Biochemist: The target is an AsnC family transcriptional regulator from a Chloroflexota bacterium, possibly just one domain of it.

Target sequence: MRGYVLVGTDVGAARGVTKGLERIETEHCKILSVDTVTGQYDVIVQLEAASLDELGRAITEDVATINGVVSTLTCLVVNLS

Starting antibody Fv, numbered sequentially along each chain: VH: QVQLVQSGAEVKKPGSSVKVSCKASGGSLSSGRISWVRQAPGQGLEWMGWISANSGNTNYAQKFQGRVIITADESSNTAYMELNSLKSEDTAVYYCAKEQFDFPGLGTFTPTGAFDIWGQGTMVTVSS VL: DIVLTQTPLSLPVSLGDQASISCRSSQSLLNRFGNTLLHWYLQKPGQSPKLLIYKVSNRASGVPDRFSGSGSGTDFTLKISRVEAEDLGVYFCSQGLSSPITTFGAGTKLELK

Predicted starting complex, target first:
Amino acid sequence: MRGYVLVGTDVGAARGVTKGLERIETEHCKILSVDTVTGQYDVIVQLEAASLDELGRAITEDVATINGVVSTLTCLVVNLS
Amino acid sequence: QVQLVQSGAEVKKPGSSVKVSCKASGGSLSSGRISWVRQAPGQGLEWMGWISANSGNTNYAQKFQGRVIITADESSNTAYMELNSLKSEDTAVYYCAKEQFDFPGLGTFTPTGAFDIWGQGTMVTVSS
Amino acid sequence: DIVLTQTPLSLPVSLGDQASISCRSSQSLLNRFGNTLLHWYLQKPGQSPKLLIYKVSNRASGVPDRFSGSGSGTDFTLKISRVEAEDLGVYFCSQGLSSPITTFGAGTKLELK
Repeated sequence: MRGYVLVGTDVGAARGVTKGLERIETEHCKILSVDTVTGQYDVIVQLEAASLDELGRAITEDVATINGVVSTLTCLVVNLS
Repeated sequence: QVQLVQSGAEVKKPGSSVKVSCKASGGSLSSGRISWVRQAPGQGLEWMGWISANSGNTNYAQKFQGRVIITADESSNTAYMELNSLKSEDTAVYYCAKEQFDFPGLGTFTPTGAFDIWGQGTMVTVSS
Repeated sequence: DIVLTQTPLSLPVSLGDQASISCRSSQSLLNRFGNTLLHWYLQKPGQSPKLLIYKVSNRASGVPDRFSGSGSGTDFTLKISRVEAEDLGVYFCSQGLSSPITTFGAGTKLELK
């Protein structure tokens, strides 16, 4: 499954969080892209995981534990055709 | 049910170092951040720093910067806190604690900075 | 640093009393995602602290409903509707807003008269 994780950071932490996300090496997912963005969230991560359980592990173990992360929101890619 | 079990009490001389261990069982050390908090006799709680066991990233309270080293060994599921250049005012119970994530639903995860699992504490006495 | 000021520092009670403990923060604990990161712990004599309330008003697992938290911004209250013997000990507030720094209030000792 493929998804986007919207990452909110502390004030001034977006650069450090982006670097931390780019360095993730984990068995729970494959990181497809990391982009610093404007808006309510500060970084968007596109990732791919084998299952919802693996996605949850990636978020709790690899993403949300990065210094400066204050919130994450996961948006799964769906097909509505 | 994650449990955190700490190493035993220690008596140290001023100027020496102490290294306290914190072993996780019933779950992975990597499933959150591990903090170290100390409590001097009859005093309140003082946060020392935390580690993300997965990445090895750490943050230390300003008061302990340069004296504290927090590490983790994923293979043994154990975190460590080393405090150097001990003084009598470092006499305290040292706790490890695991951070809770809040899951309010709709795909949201929030690190809370709340500690829902605590080790039993390790008394460190610094005296000549 | 965020300073948390607890009042009172000592609260003598009789069993069955209602108890109220205040925690005041030097700055707002509301983050930009709408989370207020104020937490409460109980430390019973000879034990590790135990999480009671997280994010102002959410009871941790296994915590009885006689414990309630309230407040916003900088002013927070922990209430115990009917004090039981197992509730005696020291109550701490803490904040999770300023990662990497976590701070605690000085504690409020709930003790028998």

Structural biologist: All structures and outcomes here come from computational prediction, not measurement.

Biochemist: Does heavy-chain N57->E + light-chain P100->S enhance binding to the target?

Structural biologist: Yes, it is predicted to enhance binding, so this variant becomes the incumbent, the best design so far. In CDR-H2, heavy-chain N57 has no stable contact, whereas the longer glutamate lies against target N67 and hydrogen-bonds to its backbone. Light-chain position 100 only grazes that residue either way. The glutamate's reach may explain the gain, but neither substitution is tried alone.

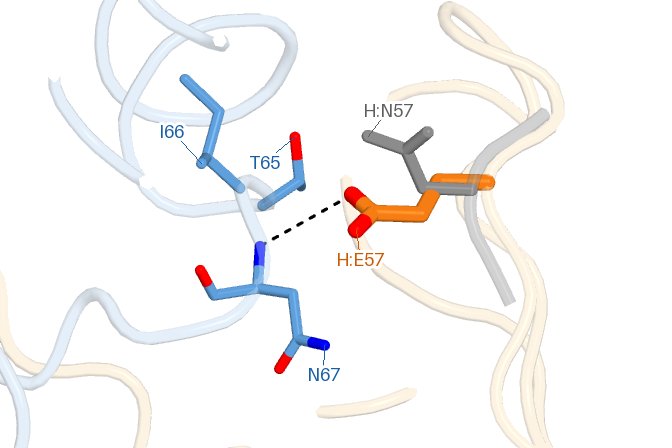
Heavy-chain N57->E beside target T65, I66 and N67, with the old side chain gray, the new one orange and target residues blue. Only one of the repeated predictions is pictured each time, with dashes for its possible hydrogen bonds; only those that persist from model to model count as bonds in the text.

Biochemist: Should I expect light-chain F33->I to boost binding?

Structural biologist: No, expect a decline. The CDR-L1 phenylalanine rests against target G8, Y41, V70 and S71, while the isoleucine cannot be placed reliably. A branched side chain may be a poor replacement for a flat ring here, so the incumbent stays.

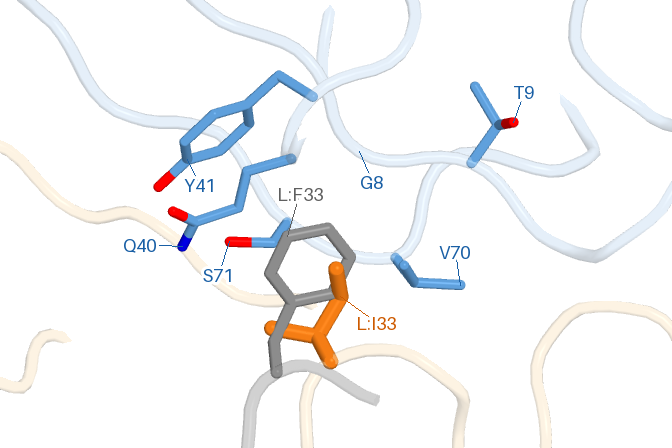
Light-chain F33->I near target G8, Y41, V70 and S71.

Biochemist: Does heavy-chain F101->L bind more tightly than the incumbent?

Structural biologist: No, predicted binding is essentially unchanged. Both side chains at this CDR-H3 position pack against target T60 and A64, suggesting that a nonpolar group suffices without a ring. The incumbent keeps phenylalanine.

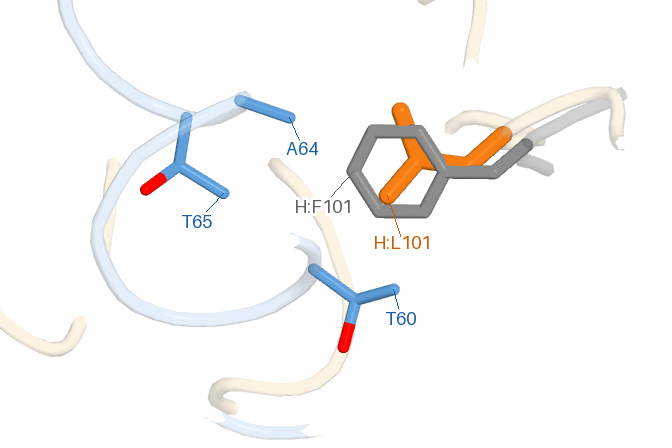
Heavy-chain F101->L beside target T60, A64 and T65.

Biochemist: Does heavy-chain F109->V enhance binding?

Structural biologist: Yes, the prediction is for enhanced binding, and valine is carried forward. This CDR-H3 residue still touches target I59 and pairs backbone to backbone with target T72, but gives up a further bond to T72 and contact with target T60. Heavy-chain F101 gains contact with target T65, while heavy-chain R33 loses its bonds to the backbone of target T65 and I66. A compact nonpolar side chain may fit better, though the contacts alone do not explain the gain.

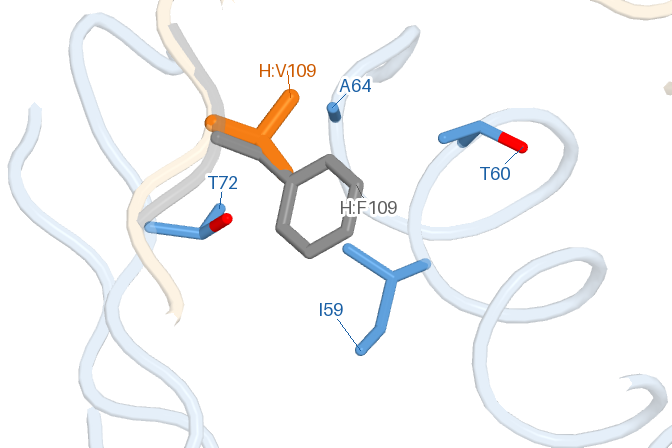
Heavy-chain F109->V among target I59, T60, A64 and T72.

Biochemist: Should I expect a boost from heavy-chain F101->R + light-chain N31->V?

Structural biologist: No, expect a steep decline, and the incumbent stands. Heavy-chain F101 covers target T60, A64 and T65, and light-chain N31, in CDR-L1, just brushes target V70. Neither replacement has a dependable modelled position. Burying a charge where phenylalanine and leucine both fit could be costly, but the light-chain substitution may contribute too.

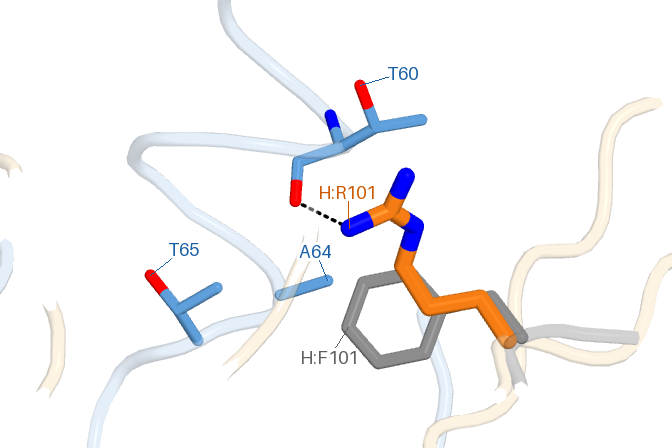
Heavy-chain F101->R near target T60, A64 and T65.

Biochemist: Does heavy-chain P111->E + light-chain L97->P bind more tightly than the incumbent?

Structural biologist: No, predicted binding is far weaker, and both are discarded. Heavy-chain P111, in CDR-H3, sits against target A64. Glutamate instead packs and pairs backbones with target V70, but brings its negative charge close to target D10. In CDR-L3, proline loses the faint contact light-chain L97 has with that aspartate. Charge repulsion and altered loop shapes are both plausible causes.

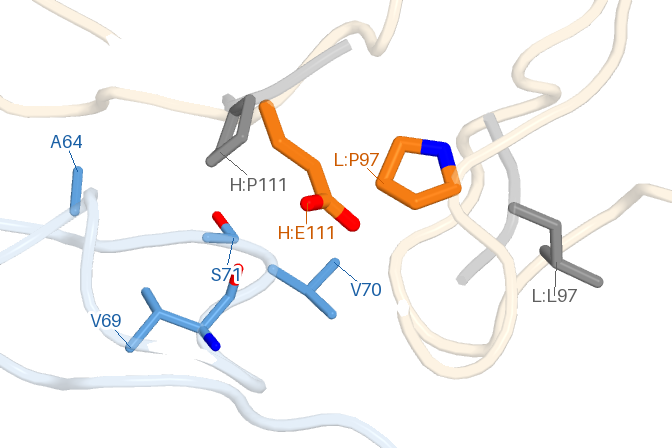
Heavy-chain P111->E + light-chain L97->P, with target A64, V69, V70 and S71.

Biochemist: Does heavy-chain P111->Q on its own enhance binding?

Structural biologist: No, it is predicted to reduce binding, so proline stays. Glutamine trades proline's packing against target A64 for hydrogen bonds to the backbone of target A64, V69 and V70, and heavy-chain F101 loses touch with target T65. Since even an uncharged replacement fares worse, I infer that proline's rigidity or nonpolar fit matters more than added hydrogen bonds.

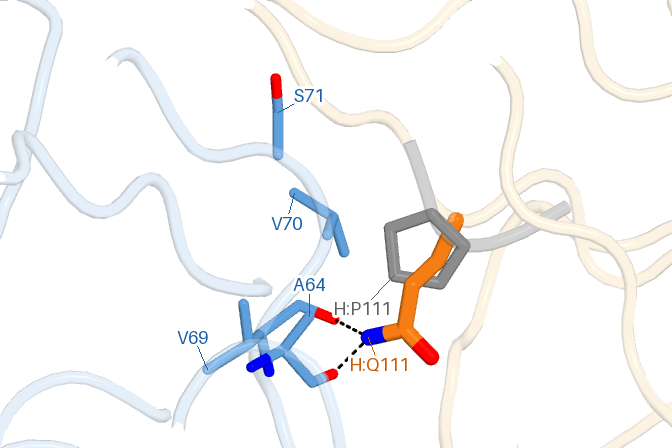
Heavy-chain P111->Q beside target A64, V69, V70 and S71.

Biochemist: Should I expect heavy-chain V109->H to boost binding?

Structural biologist: No, a decline is predicted, and valine remains. Histidine keeps the contact with target I59 and the backbone pairing with target T72. It even restores the further bond to T72 and those from heavy-chain R33 to target T65 and I66. Phenylalanine has these bonds too, and both rings trail valine, which hints that bulk is unwelcome here.

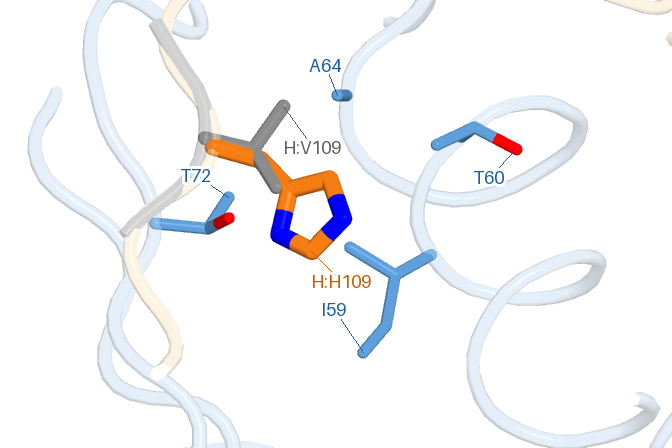
Heavy-chain V109->H among target I59, T60, A64 and T72.

Biochemist: Does heavy-chain N54->S + F101->L bind more tightly than the incumbent?

Structural biologist: Yes, it is predicted to bind more tightly, and both are adopted. In CDR-H2, heavy-chain N54 touches target E61 and hydrogen-bonds to target D62, whereas serine bonds to the backbone of E61. Leucine keeps only target T60 from phenylalanine's patch. Heavy-chain G32 gains a backbone pairing with T60, although heavy-chain E74, in the framework, now lies near the like-charged E61. The smaller side chains may let the helix settle closer. Leucine alone makes no difference on an earlier incumbent, which points toward serine without isolating it.

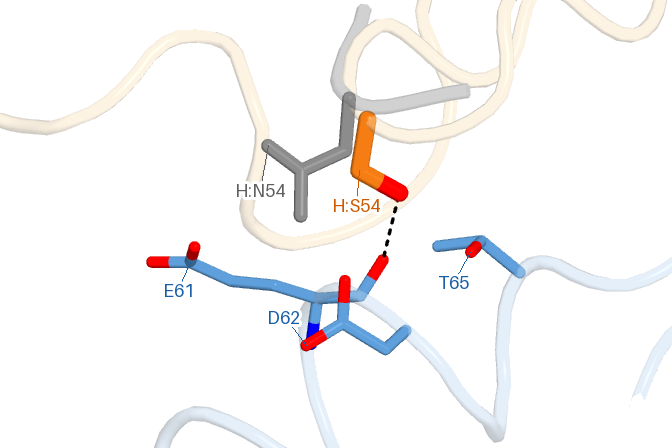
Heavy-chain N54->S near target E61, D62 and T65.

Biochemist: Does heavy-chain S30->N enhance binding?

Structural biologist: No, predicted binding is unaltered, so serine stays. Either small polar residue at this CDR-H1 position leans on target E61. Heavy-chain E74 is no longer close to that glutamate, but with no evident benefit.

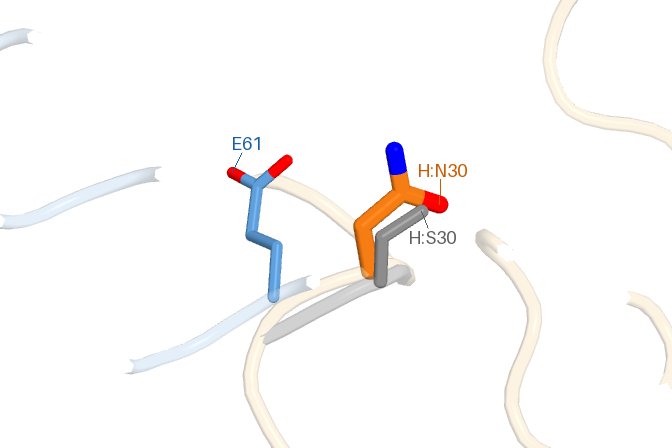
Heavy-chain S30->N beside target E61.

Biochemist: Should I expect light-chain F33->T to boost binding?

Structural biologist: No, expect weaker binding, and phenylalanine is retained. The ring spans target G8, Q40, Y41, V70 and S71, while threonine only skims the last two. Light-chain R32 gains contact with target V11 but loses its bond to the backbone of target Q40, and light-chain S100 loses one to target N67. As with isoleucine, the missing broad ring is the likely cause.

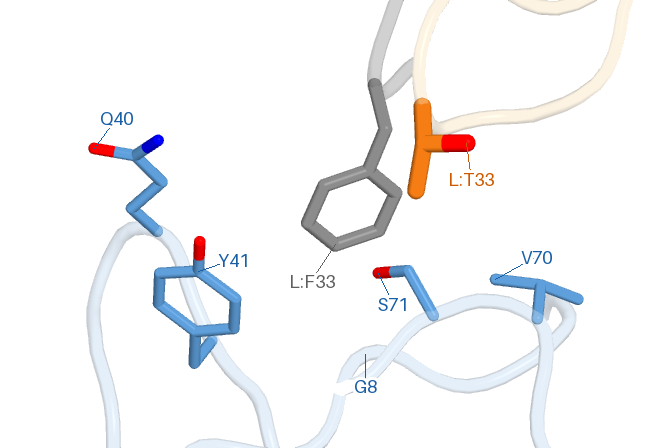
Light-chain F33->T among target G8, Q40, Y41, V70 and S71.

Biochemist: Does heavy-chain S31->T + light-chain F33->Y bind more tightly than the incumbent?

Structural biologist: No, modelled binding is essentially unchanged, and neither is kept. Heavy-chain position 31, in CDR-H1, makes only glancing contact with target T60 and E61 either way. Tyrosine preserves phenylalanine's packing and adds a hydrogen bond to the backbone of target Q40. That fits the idea that the ring is what counts.

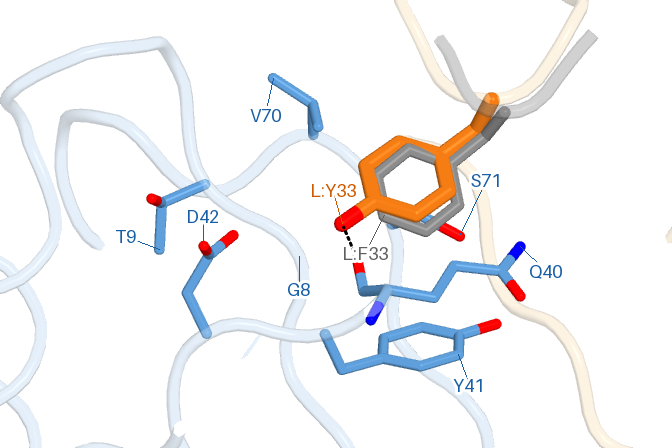
Light-chain F33->Y near target G8, Q40, Y41, V70 and S71.

Biochemist: Does heavy-chain S52->A enhance binding?

Structural biologist: Yes, enhanced binding is predicted, and alanine joins the incumbent. The CDR-H2 serine hydrogen-bonds to target T65, which alanine hardly reaches. Heavy-chain S54 also loses its bond to target E61, heavy-chain P111 its contact with target V70, and light-chain S100 its bond to target N67. These losses do not account for the improvement.

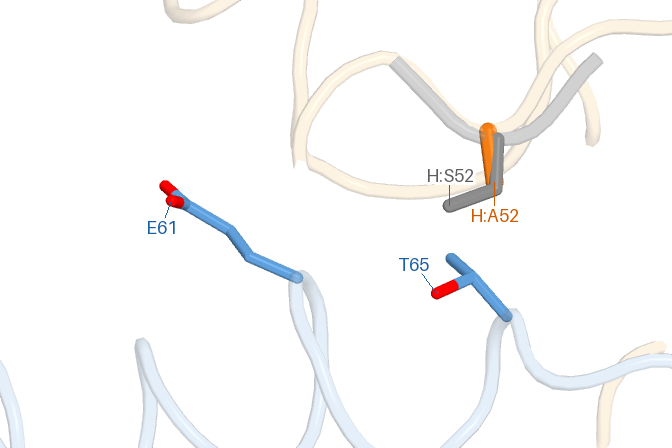
Heavy-chain S52->A near target E61 and T65.

Biochemist: Should I expect a boost from heavy-chain R33->K + light-chain A60->F?

Structural biologist: No, expect no change, so the incumbent holds. In CDR-H1, lysine keeps arginine's packing against target T65 but not its bonds to the backbone of target T65 and I66. Light-chain position 60, in CDR-L2, makes no lasting contact either way. Light-chain S99 takes over from light-chain S98 in bonding to target D10 and also bonds to the backbone of target G68, which may compensate.

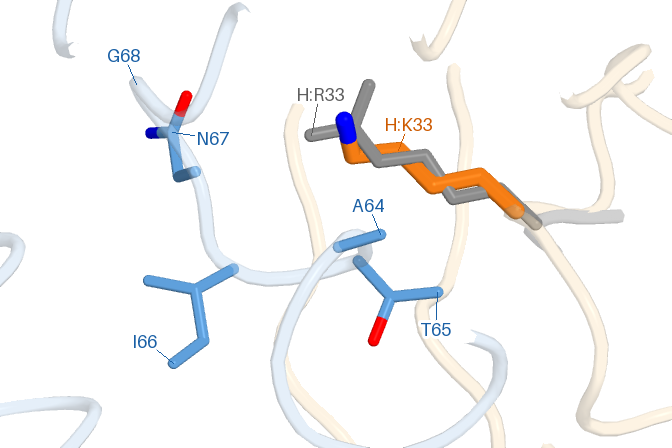
Heavy-chain R33->K beside target T65, I66 and N67.

Biochemist: Does heavy-chain L106->P bind more tightly than the incumbent?

Structural biologist: No, computed binding is about the same, and leucine stays. Both residues at this CDR-H3 position scarcely meet target L73, so the side chain probably contributes little. Small shifts elsewhere, including a further bond from heavy-chain V109 to target T72 and a lost one from light-chain S98 to target D10, have no clear net effect.

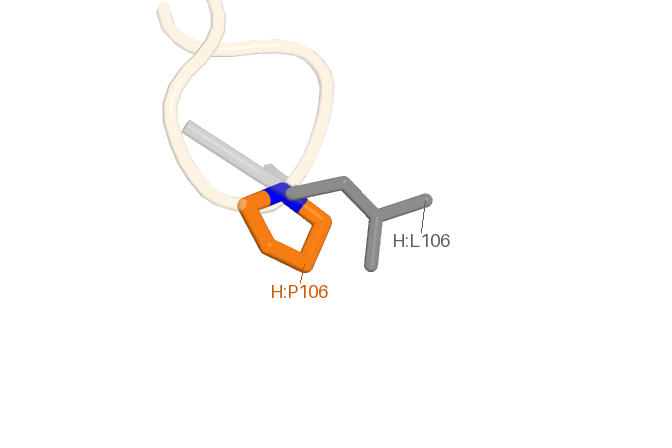
Heavy-chain L106->P, with no target residue close enough to be drawn.

Biochemist: Which design comes out best overall?

Structural biologist: The one carrying heavy-chain S52->A + N54->S + N57->E + F101->L + F109->V and light-chain P100->S. It is predicted to bind far better than the start, with a confidently modelled interface.

Final sequence: VH: QVQLVQSGAEVKKPGSSVKVSCKASGGSLSSGRISWVRQAPGQGLEWMGWIAASSGETNYAQKFQGRVIITADESSNTAYMELNSLKSEDTAVYYCAKEQLDFPGLGTVTPTGAFDIWGQGTMVTVSS VL: DIVLTQTPLSLPVSLGDQASISCRSSQSLLNRFGNTLLHWYLQKPGQSPKLLIYKVSNRASGVPDRFSGSGSGTDFTLKISRVEAEDLGVYFCSQGLSSSITTFGAGTKLELK

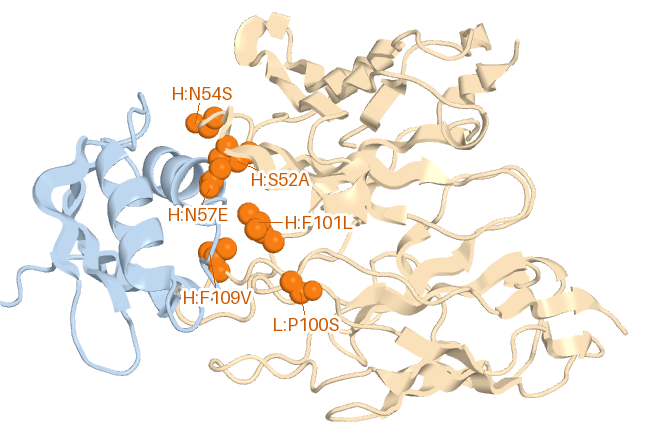
The whole final complex, with the target pale blue, the binder pale orange and the side chains that differ from the start as orange spheres.

Biochemist: What does this target want from a binder?

Structural biologist: The predictions favor a CDR-H3 that pairs backbones with the target strand, heavy-chain G107 with target T74 and heavy-chain V109 with target T72. They favor nonpolar side chains around the target helix: compact valine at heavy-chain 109 against target I59, leucine or phenylalanine at heavy-chain 101 alongside heavy-chain F103 against target T60, and proline at heavy-chain 111 against target A64.

In CDR-H2, they favor alanine at heavy-chain 52. Heavy-chain S54, now bonded to target D62, and heavy-chain E57, bonded to target N67, belong to the best design, though each arrives with a second substitution. Heavy-chain W50 packs against target N67, and arginine or lysine at heavy-chain 33 against target T65.

Light-chain 33 appears to need an aromatic ring over target G8, Q40, Y41, V70 and S71, next to the salt bridge between light-chain R32 and target D42.

The predictions disfavor isoleucine or threonine at light-chain 33, rings at heavy-chain 109, long polar residues at heavy-chain 111 and, less certainly, arginine at heavy-chain 101. Extra hydrogen bonds alone are a poor guide to predicted binding here.